The target is the head-tail connector protein.

Target sequence: MNDTKATIEKFEIDLNELKEFLNIYDNSDDTLLNSLVFAGKQYIKDYTGLTEEEMVEKKESLKIALFLIVSDLYDNRGQQSLQNKRNTMLTSILDMYCKNYLH

Starting binder: SELERRFRRKMRRYGKLKRRLVELIKEAIREIRRAIREGGDDAPEKIRKAINTIIFAIRFFRYILQSAKQTRQRYLAQRALLNQ

A model of the two together, with the target as the first chain:
């Protein structure tokens, strides 16, 4: 590593790419979308135990998972009906990247 | 109807995710070929990472197929109730 201060801001997604995925082409929900991205990223971090740097190593895979999470949250904003199903089925996929053997 | 619009939107997004997973697999295969061609001390690690990506993408693809099937079944049930 070159510097004493490591660069930790690498796992980011392009908001415009997310909006294209969601078929959103105005800016009215940008703040909401950023909040949902933050929440989805935290969910992945909490479940897997990965550091930011480790998430960058798996960026392409985890971006796809994050897009699914944000899509569900965005479509069901103000509703809680799909939360339990998403947690059960998605976690079986994320288990492959878990650092913690005890879950 | 709004029910049908939400269903079609969700199915379209599943389609986009499947295509991204296919592209992820294609890129992983290209990375394996590149690592074999170029060699180097890090080739085995690059190949291992690419294989793990392929395995992840296959599992995710199966999940998306199942999710799409369940979504269609729920939509058809909900549509039938609304058409009473």
């Amino acid at each position: 590593m070159n510097d004493t201060k490591a660069t930790i801001e690498k796992f980011e997604i392009d908001l415009n790419e997310l909006k294209e995925f969601l078929n959103i082409y105005d800016n009215s929900d940008d703040t909401l979308l950023n909040s949902l991205v933050f929440a989805g990223k935290q969910y992945i971090k909490d479940y897997t135990g990965l550091t930011e740097e480790e998430m960058v190593e798996k960026k392409e895979s985890l971006k796809i998972a994050l897009f699914l999470i944000v899509s569900d949250l965005y479509d069901n904003r103000g509703q809680q009906s799909l939360q339990n199903k998403r947690n059960t089925m998605l976690t079986s996929i994320l288990d492959m990247y878990c650092k913690n053997y005890l879950h | 109807s709004e029910l049908e619009r939400r269903f079609r939107r969700k199915m379209r997004r599943y389609g986009k995710l499947k295509r991204r997973l296919v592209e992820l697999i294609k890129e992983a295969i290209r990375e394996i070929r590149r690592a074999i061609r170029e060699g180097g001390d890090d080739a085995p690690e690059k190949i291992r990472k690419a294989i793990n990506t392929i395995i992840f993408a296959i599992r995710f693809f199966r999940y998306i197929l199942q999710s799409a099937k369940q979504t269609r079944q729920r939509y058809l049930a909900q549509r039938a109730l609304l058409n009473q």

Every complex described here is a computed model, and every binding outcome is a prediction rather than a measurement.

## Candidate 1: R20M/Y63F

The binder's Arg20 forms a salt bridge with target Glu17 and lies against Ile64 and Phe67, near the like-charged Lys63. Binder Tyr63 touches target Leu68, Met89 and Ile93. Relative to the start, R20M/Y63F makes the predicted interaction much weaker.

The model finds no reliable placement for this binder, leaving no contacts to show which mutation is responsible. The start remains the working design.

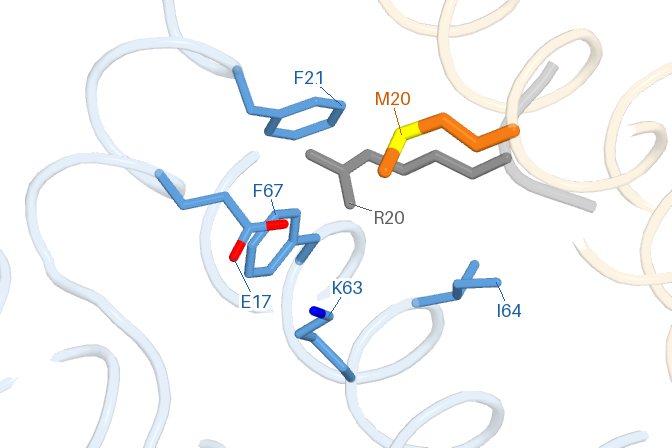
R20M overlaid on the earlier pose, with the old side chain gray, the new one orange, and target Glu17, Lys63, Ile64 and Phe67 blue. Dashes in these pictures mark polar contacts in a single prediction; the discussion ignores those that don't recur across predictions.

## Candidate 2: A28N/N52W

Ala28, in the binder's first helix, has no steady target contact, and Asn52, in its second, only grazes target Met96. Carrying A28N/N52W, the binder is predicted to interact far more strongly than the working design.

Trp52 hydrogen-bonds to the backbone of target Met96 and rests against Met96, Tyr97, Tyr101 and His103. Binder Asn28 brushes target Glu60, and binder Arg59 gains a hydrogen bond to the backbone of target Ser92. The large indole ring may help by covering more surface, but neither mutation is tested alone. Both carry forward.

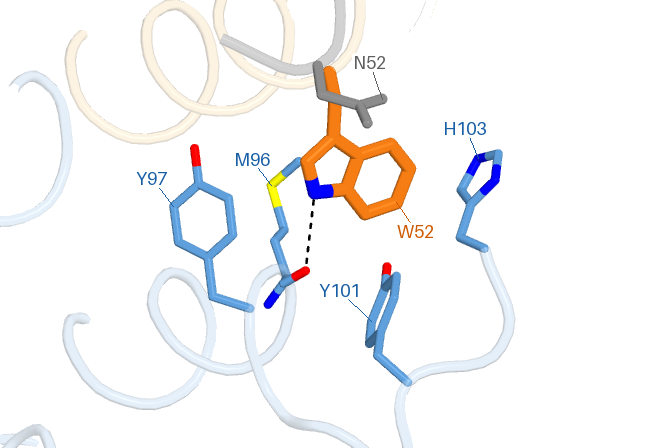
N52W beside target Met96, Tyr97, Tyr101 and His103.

## Candidate 3: L24K

Leu24, in the binder's first helix, sits against target Glu60, Ser61 and Ile64. In the L24K variant, predicted recognition of the target is much poorer.

No convincing complex emerges. Despite the nearby glutamate, partly burying a charge against Ile64 probably costs too much. Leucine stays.

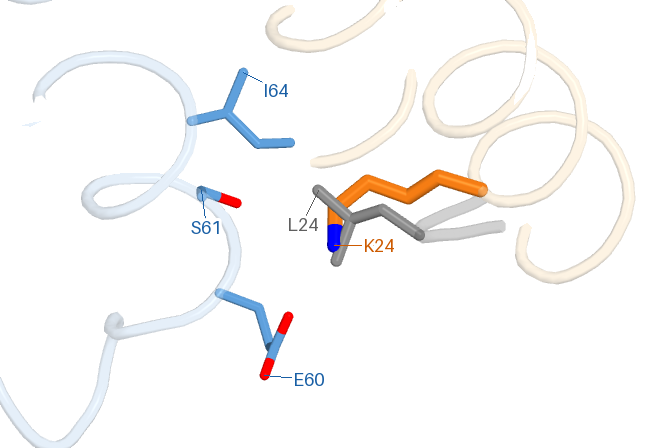
L24K with target Glu60, Ser61 and Ile64.

## Candidate 4: R20M

Binder Arg20 still pairs with target Glu17, touches Ile64 and Phe67, and sits close to Lys63. Relative to the working design, R20M alone strengthens the predicted interaction.

Methionine keeps both hydrophobic contacts. Shedding a positive charge beside Lys63 plausibly outweighs the lost salt bridge, and the mutation carries forward. This suggests that the first candidate's result depended on the pairing with Y63F or on the earlier background.

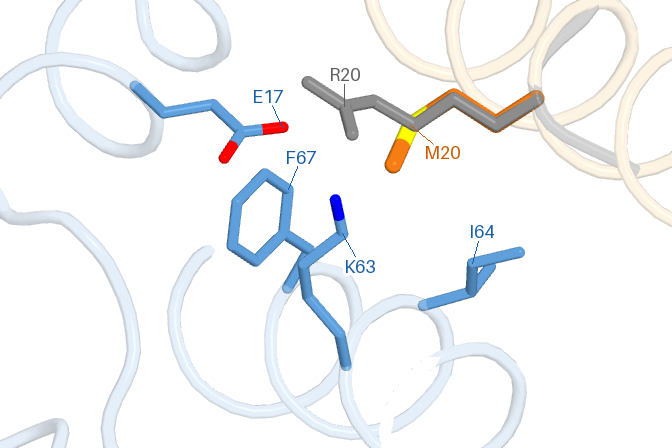
R20M among target Glu17, Lys63, Ile64 and Phe67.

## Candidate 5: W52E/Y63F

Binder Trp52 contacts target Met96, Tyr97 and Tyr101, while binder Tyr63 meets target Leu68, Met89 and Ile93. With W52E/Y63F, the modeled interaction roughly matches that of the working design.

Glu52 touches only Tyr97 and loses the backbone hydrogen bond, whereas Phe63 keeps the tyrosine's partners and adds target Leu90. A gain may offset a loss, or the tryptophan may matter less than its contacts suggest. Neither mutation is kept.

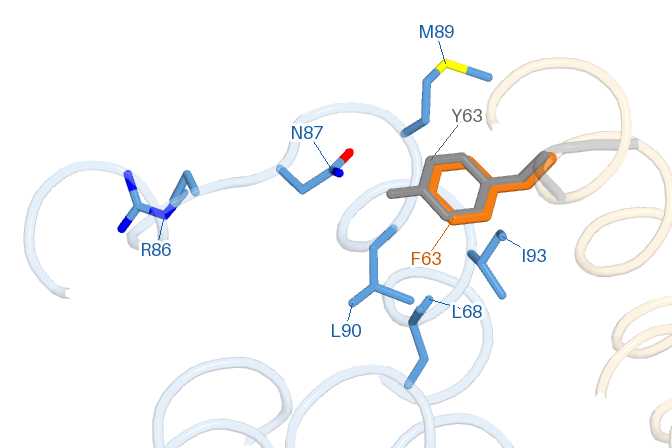
Y63F with target Leu68, Met89, Leu90 and Ile93.

## Candidate 6: F56S

Phe56, in the binder's second helix, nestles among target Ser61, Ile93, Met96 and Tyr97. The F56S variant is predicted to recognize the target less well.

Serine touches Met96 and hydrogen-bonds to Tyr97 but no longer reaches Ser61 or Ile93. Binder Trp52 also loses its hydrogen bond to the target backbone. A small polar group apparently cannot replace the ring's hydrophobic bulk, so Phe56 stays.

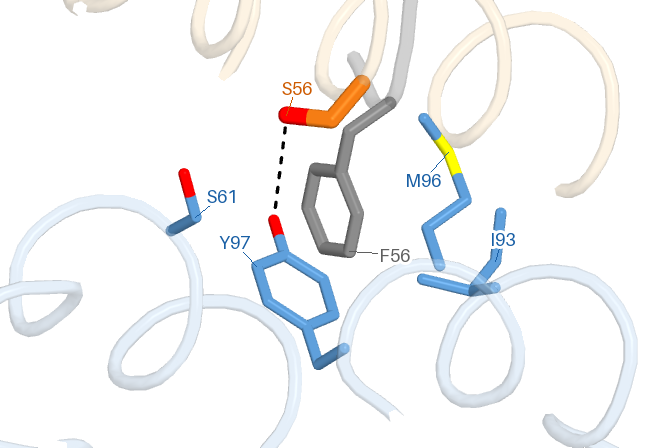
F56S with target Ser61, Ile93, Met96 and Tyr97.

## Candidate 7: L24Y/T53W

Binder Leu24 contacts target Glu60, Ser61 and Ile64, and binder Thr53 skims target Ser61 and Tyr97. Compared with the working design, L24Y/T53W greatly weakens the computed interaction.

The binder cannot be placed with confidence. Two larger rings may crowd the surface around Ser61, though either could be responsible alone. Both are dropped.

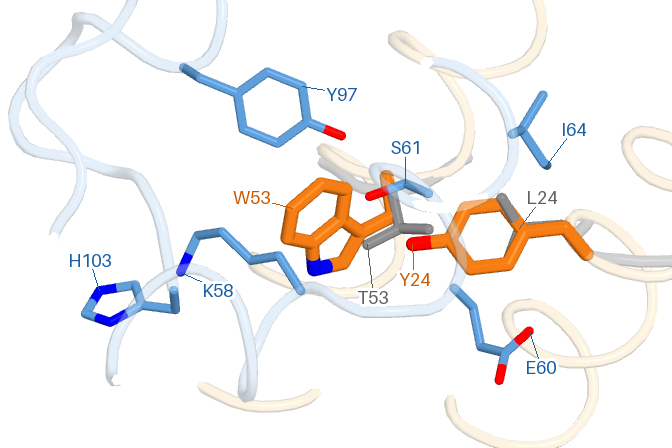
L24Y/T53W near target Glu60, Ser61, Ile64 and Tyr97.

## Candidate 8: Y63V

Tyr63, in the binder's second helix, lies across target Leu68, Met89 and Ile93. Carrying Y63V, the binder forms a predicted interaction about as strong as the working design's.

Valine retains Met89 and Ile93, suggesting that a smaller hydrophobic group suffices. Elsewhere, binder Arg12 gains a hydrogen bond to target Asn23, and binder Lys49 loses its salt bridge with target Glu57. The working design is unchanged.

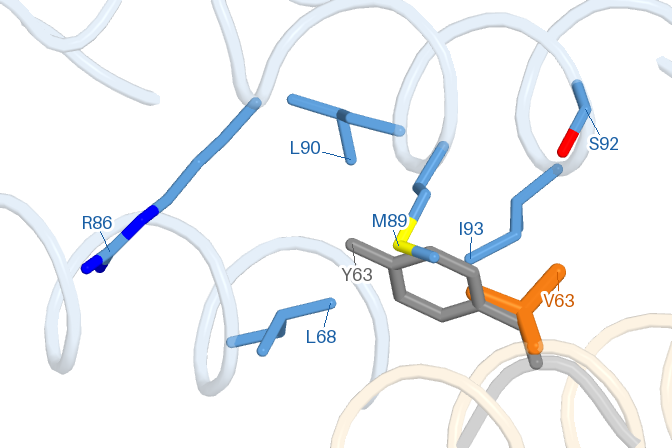
Y63V beside target Leu68, Met89 and Ile93.

## Candidate 9: K49R

Lys49, in the binder's second helix, forms a salt bridge with target Glu57. In the K49R variant, predicted recognition is essentially intact.

Arginine keeps the charge but makes no lasting target contact, so the bridge probably contributes little. The mutation is not adopted.

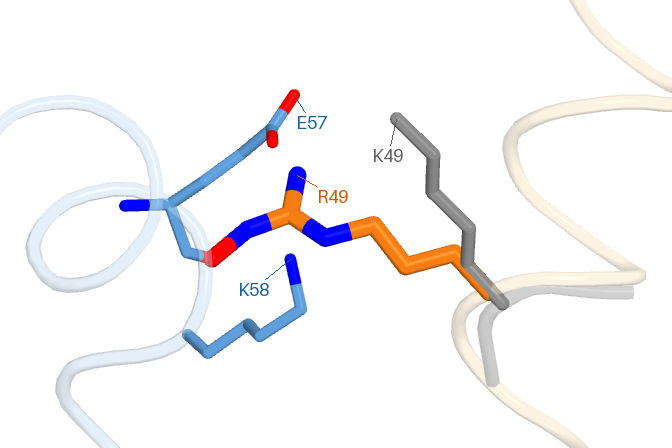
K49R near target Glu57 and Lys58.

## Candidate 10: R13E/R59E

Arg13, in the binder's first helix, leans on target Phe21 and Leu22, hydrogen-bonds to Ser71 and the Leu22 backbone, and forms a salt bridge with Asp75. Binder Arg59 touches target Met96 and bonds to the Ser92 backbone. Relative to the working design, R13E/R59E makes the predicted interaction far weaker.

The model yields no dependable complex. Glutamate at position 13 would likely repel Asp75, and neither new side chain can donate arginine's hydrogen bonds. The two effects cannot be separated, and both arginines stay.

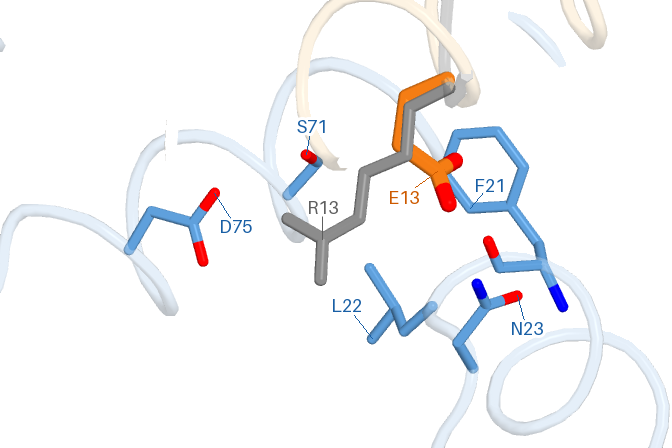
R13E overlaid on the earlier pose, with target Phe21, Leu22, Ser71 and Asp75.

## Candidate 11: L17I

Leu17, in the binder's first helix, touches target Phe21 and Leu68. With L17I, the binder's expected interaction is on a par with that of the working design.

Isoleucine reaches the same residues, so this hydrophobic patch seems to tolerate different branching. The working design keeps leucine.

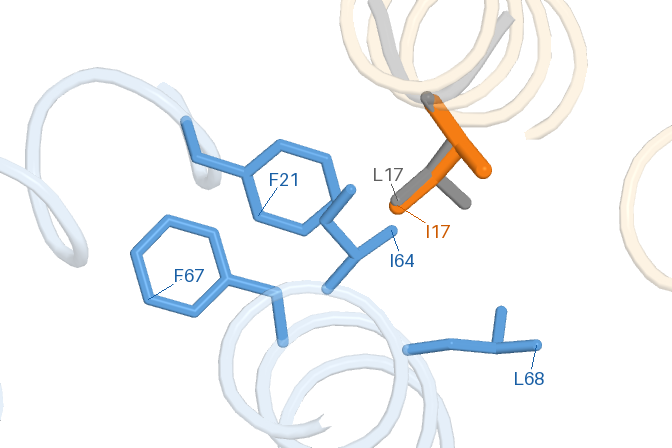
L17I with target Phe21, Ile64, Phe67 and Leu68.

## Candidate 12: R13D/T53S

Binder Arg13 links target Phe21, Leu22, Ser71 and Asp75, while binder Thr53 only just reaches target Ser61 and Tyr97. In the R13D/T53S variant, modeled recognition is far poorer.

No trustworthy binding arrangement appears. A short, negative aspartate facing Asp75 is the likelier cause, although the pair does not isolate it. Neither mutation carries forward.

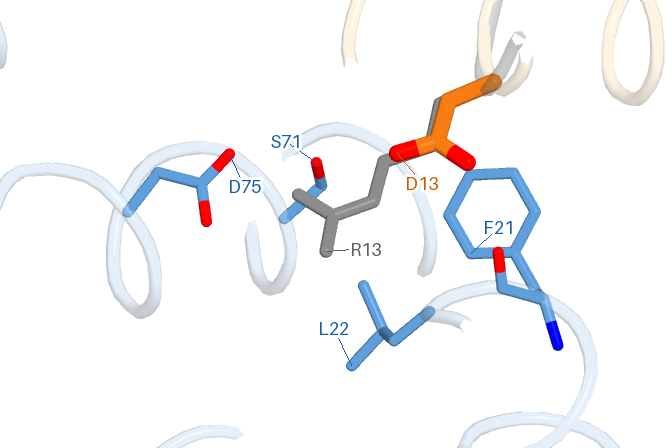
R13D overlaid on the earlier pose, with target Phe21, Leu22, Ser71 and Asp75.

## Candidate 13: F56W

Binder Phe56 contacts target Ser61, Ile93, Met96 and Tyr97. Against the working design, F56W leaves the predicted interaction neither clearly stronger nor weaker.

Tryptophan preserves those contacts and adds a hydrogen bond to the Ile93 backbone. Taken with F56S, this suggests that filling the site matters more than adding a polar bond. Phenylalanine remains.

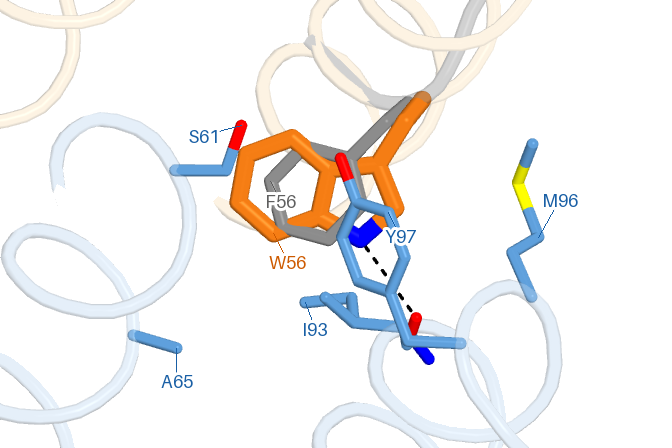
F56W among target Ser61, Ile93, Met96 and Tyr97.

## Candidate 14: L21R

Leu21, in the binder's first helix, rests against target Ile64. Carrying L21R, the binder is predicted to interact much more weakly than the working design.

Its position on the target becomes uncertain. A long, charged side chain probably fits poorly against nonpolar Ile64, and the mutation is discarded.

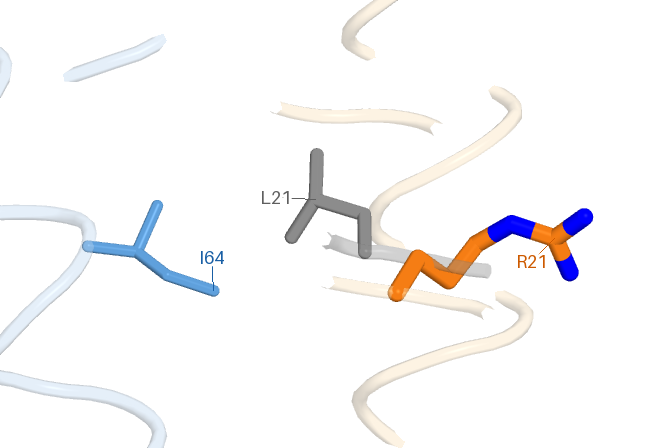
L21R beside target Ile64.

## Candidate 15: R9M

Arg9, in the binder's first helix, forms a salt bridge with target Asp75. In the R9M variant, predicted recognition is about the same.

Methionine makes only glancing contact with Asp75, while binder Tyr63 and Gln66 pick up target Leu90 and Met89, respectively. The bridge may be dispensable because binder Arg13 also pairs with Asp75. The working design retains Arg9.

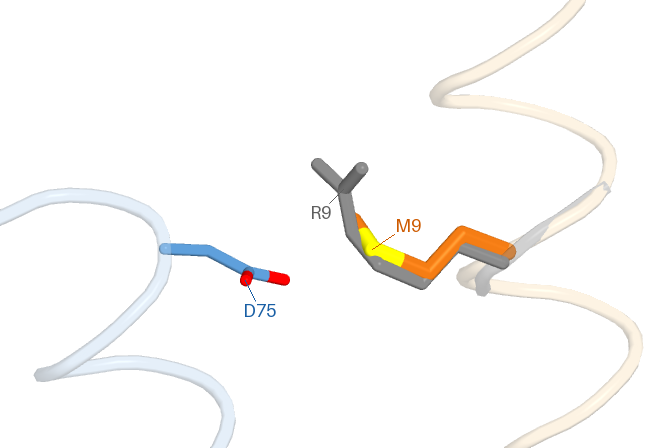
R9M beside target Asp75.

## Candidate 16: R13K/I64V

Binder Arg13 engages target Phe21, Leu22, Ser71 and Asp75, and the binder's own Ile64 lightly brushes target Leu68. Relative to the working design, R13K/I64V makes the computed interaction much weaker.

Lysine still reaches Leu22, Ser71 and Asp75 but loses Phe21 and the hydrogen bond to the Leu22 backbone. Binder Val64 has no stable target contact, and binder Arg9 loses its salt bridge. Position 13 may need arginine's broad guanidinium group as well as its charge, though I64V could contribute. Both mutations are dropped.

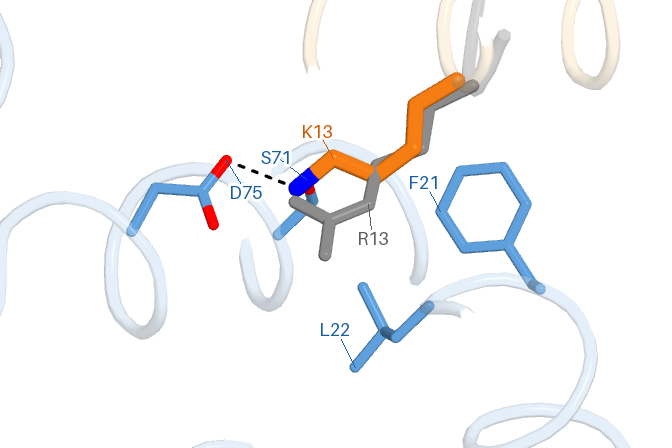
R13K with target Phe21, Leu22, Ser71 and Asp75.

## Candidate 17: M20F

Binder Met20 lies against target Ile64 and Phe67. With M20F, the predicted interaction is far weaker than that of the working design.

The model cannot settle on a bound position. Methionine and arginine are both flexible and unbranched, so a rigid ring may be the problem. Met20 stays.

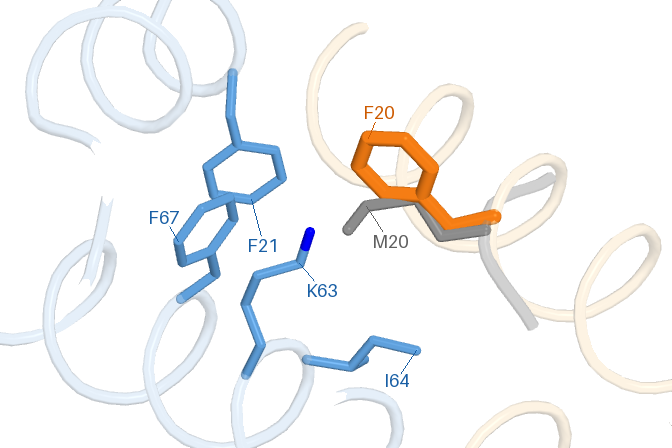
M20F with target Phe21, Lys63, Ile64 and Phe67.

## Candidate 18: R13G/R74K

Binder Arg13 contacts target Phe21, Leu22, Ser71 and Asp75, while Arg74, in the binder's second helix, sits near the like-charged target Arg86. The R13G/R74K variant shows much poorer predicted recognition.

No reliable complex is found. Glycine removes the side chain and can loosen a helix, making it a likelier cause than the charge-preserving R74K, though neither is isolated. Neither is kept.

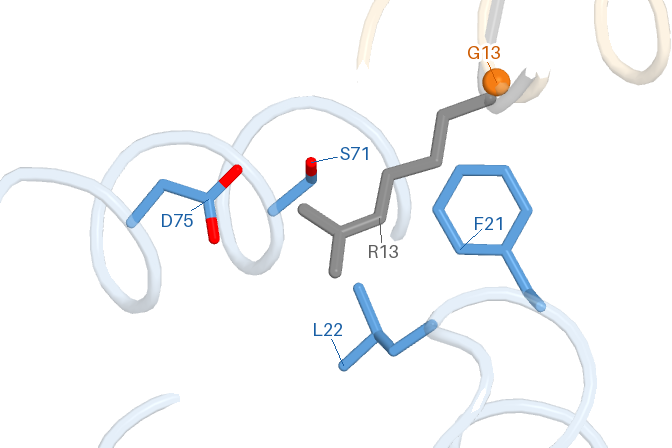
R13G overlaid on the earlier pose, with target Phe21, Leu22, Ser71 and Asp75.

## What the predictions favor

The best design overall carries R20M/A28N/N52W and is predicted to bind far better than the start.

Final binder: SELERRFRRKMRRYGKLKRMLVELIKENIREIRRAIREGGDDAPEKIRKAIWTIIFAIRFFRYILQSAKQTRQRYLAQRALLNQ

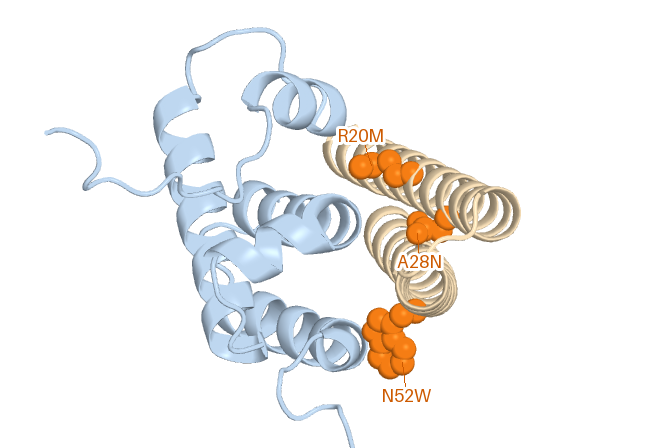
The final complex, with the target pale blue, the binder pale orange and side chains that differ from the start as orange spheres.

On the binder's first helix, the predictions favor arginine at position 13, joining target Phe21, Leu22, Ser71 and Asp75. Every candidate replacing it fares much worse, although each carries a second mutation. The target's hydrophobic surface around Ile64, Phe67 and Leu68 suits leucine or isoleucine at binder position 17, flexible methionine at 20, and leucines at 21 and 24.

On the second helix, they favor a large aromatic at 56, facing target Ile93, Met96 and Tyr97. Binder Trp52 and Asn28 help as a pair, with their separate shares unresolved. Binder Phe60 makes broad hydrophobic contact but is untested. Position 63 accepts a smaller hydrophobic residue, and the salt bridges from positions 9 and 49 each appear optional.

The predictions argue against positive charges at binder positions 21 and 24, a rigid ring at 20, a small polar residue at 56, and bulky aromatics at 24 and 53 together.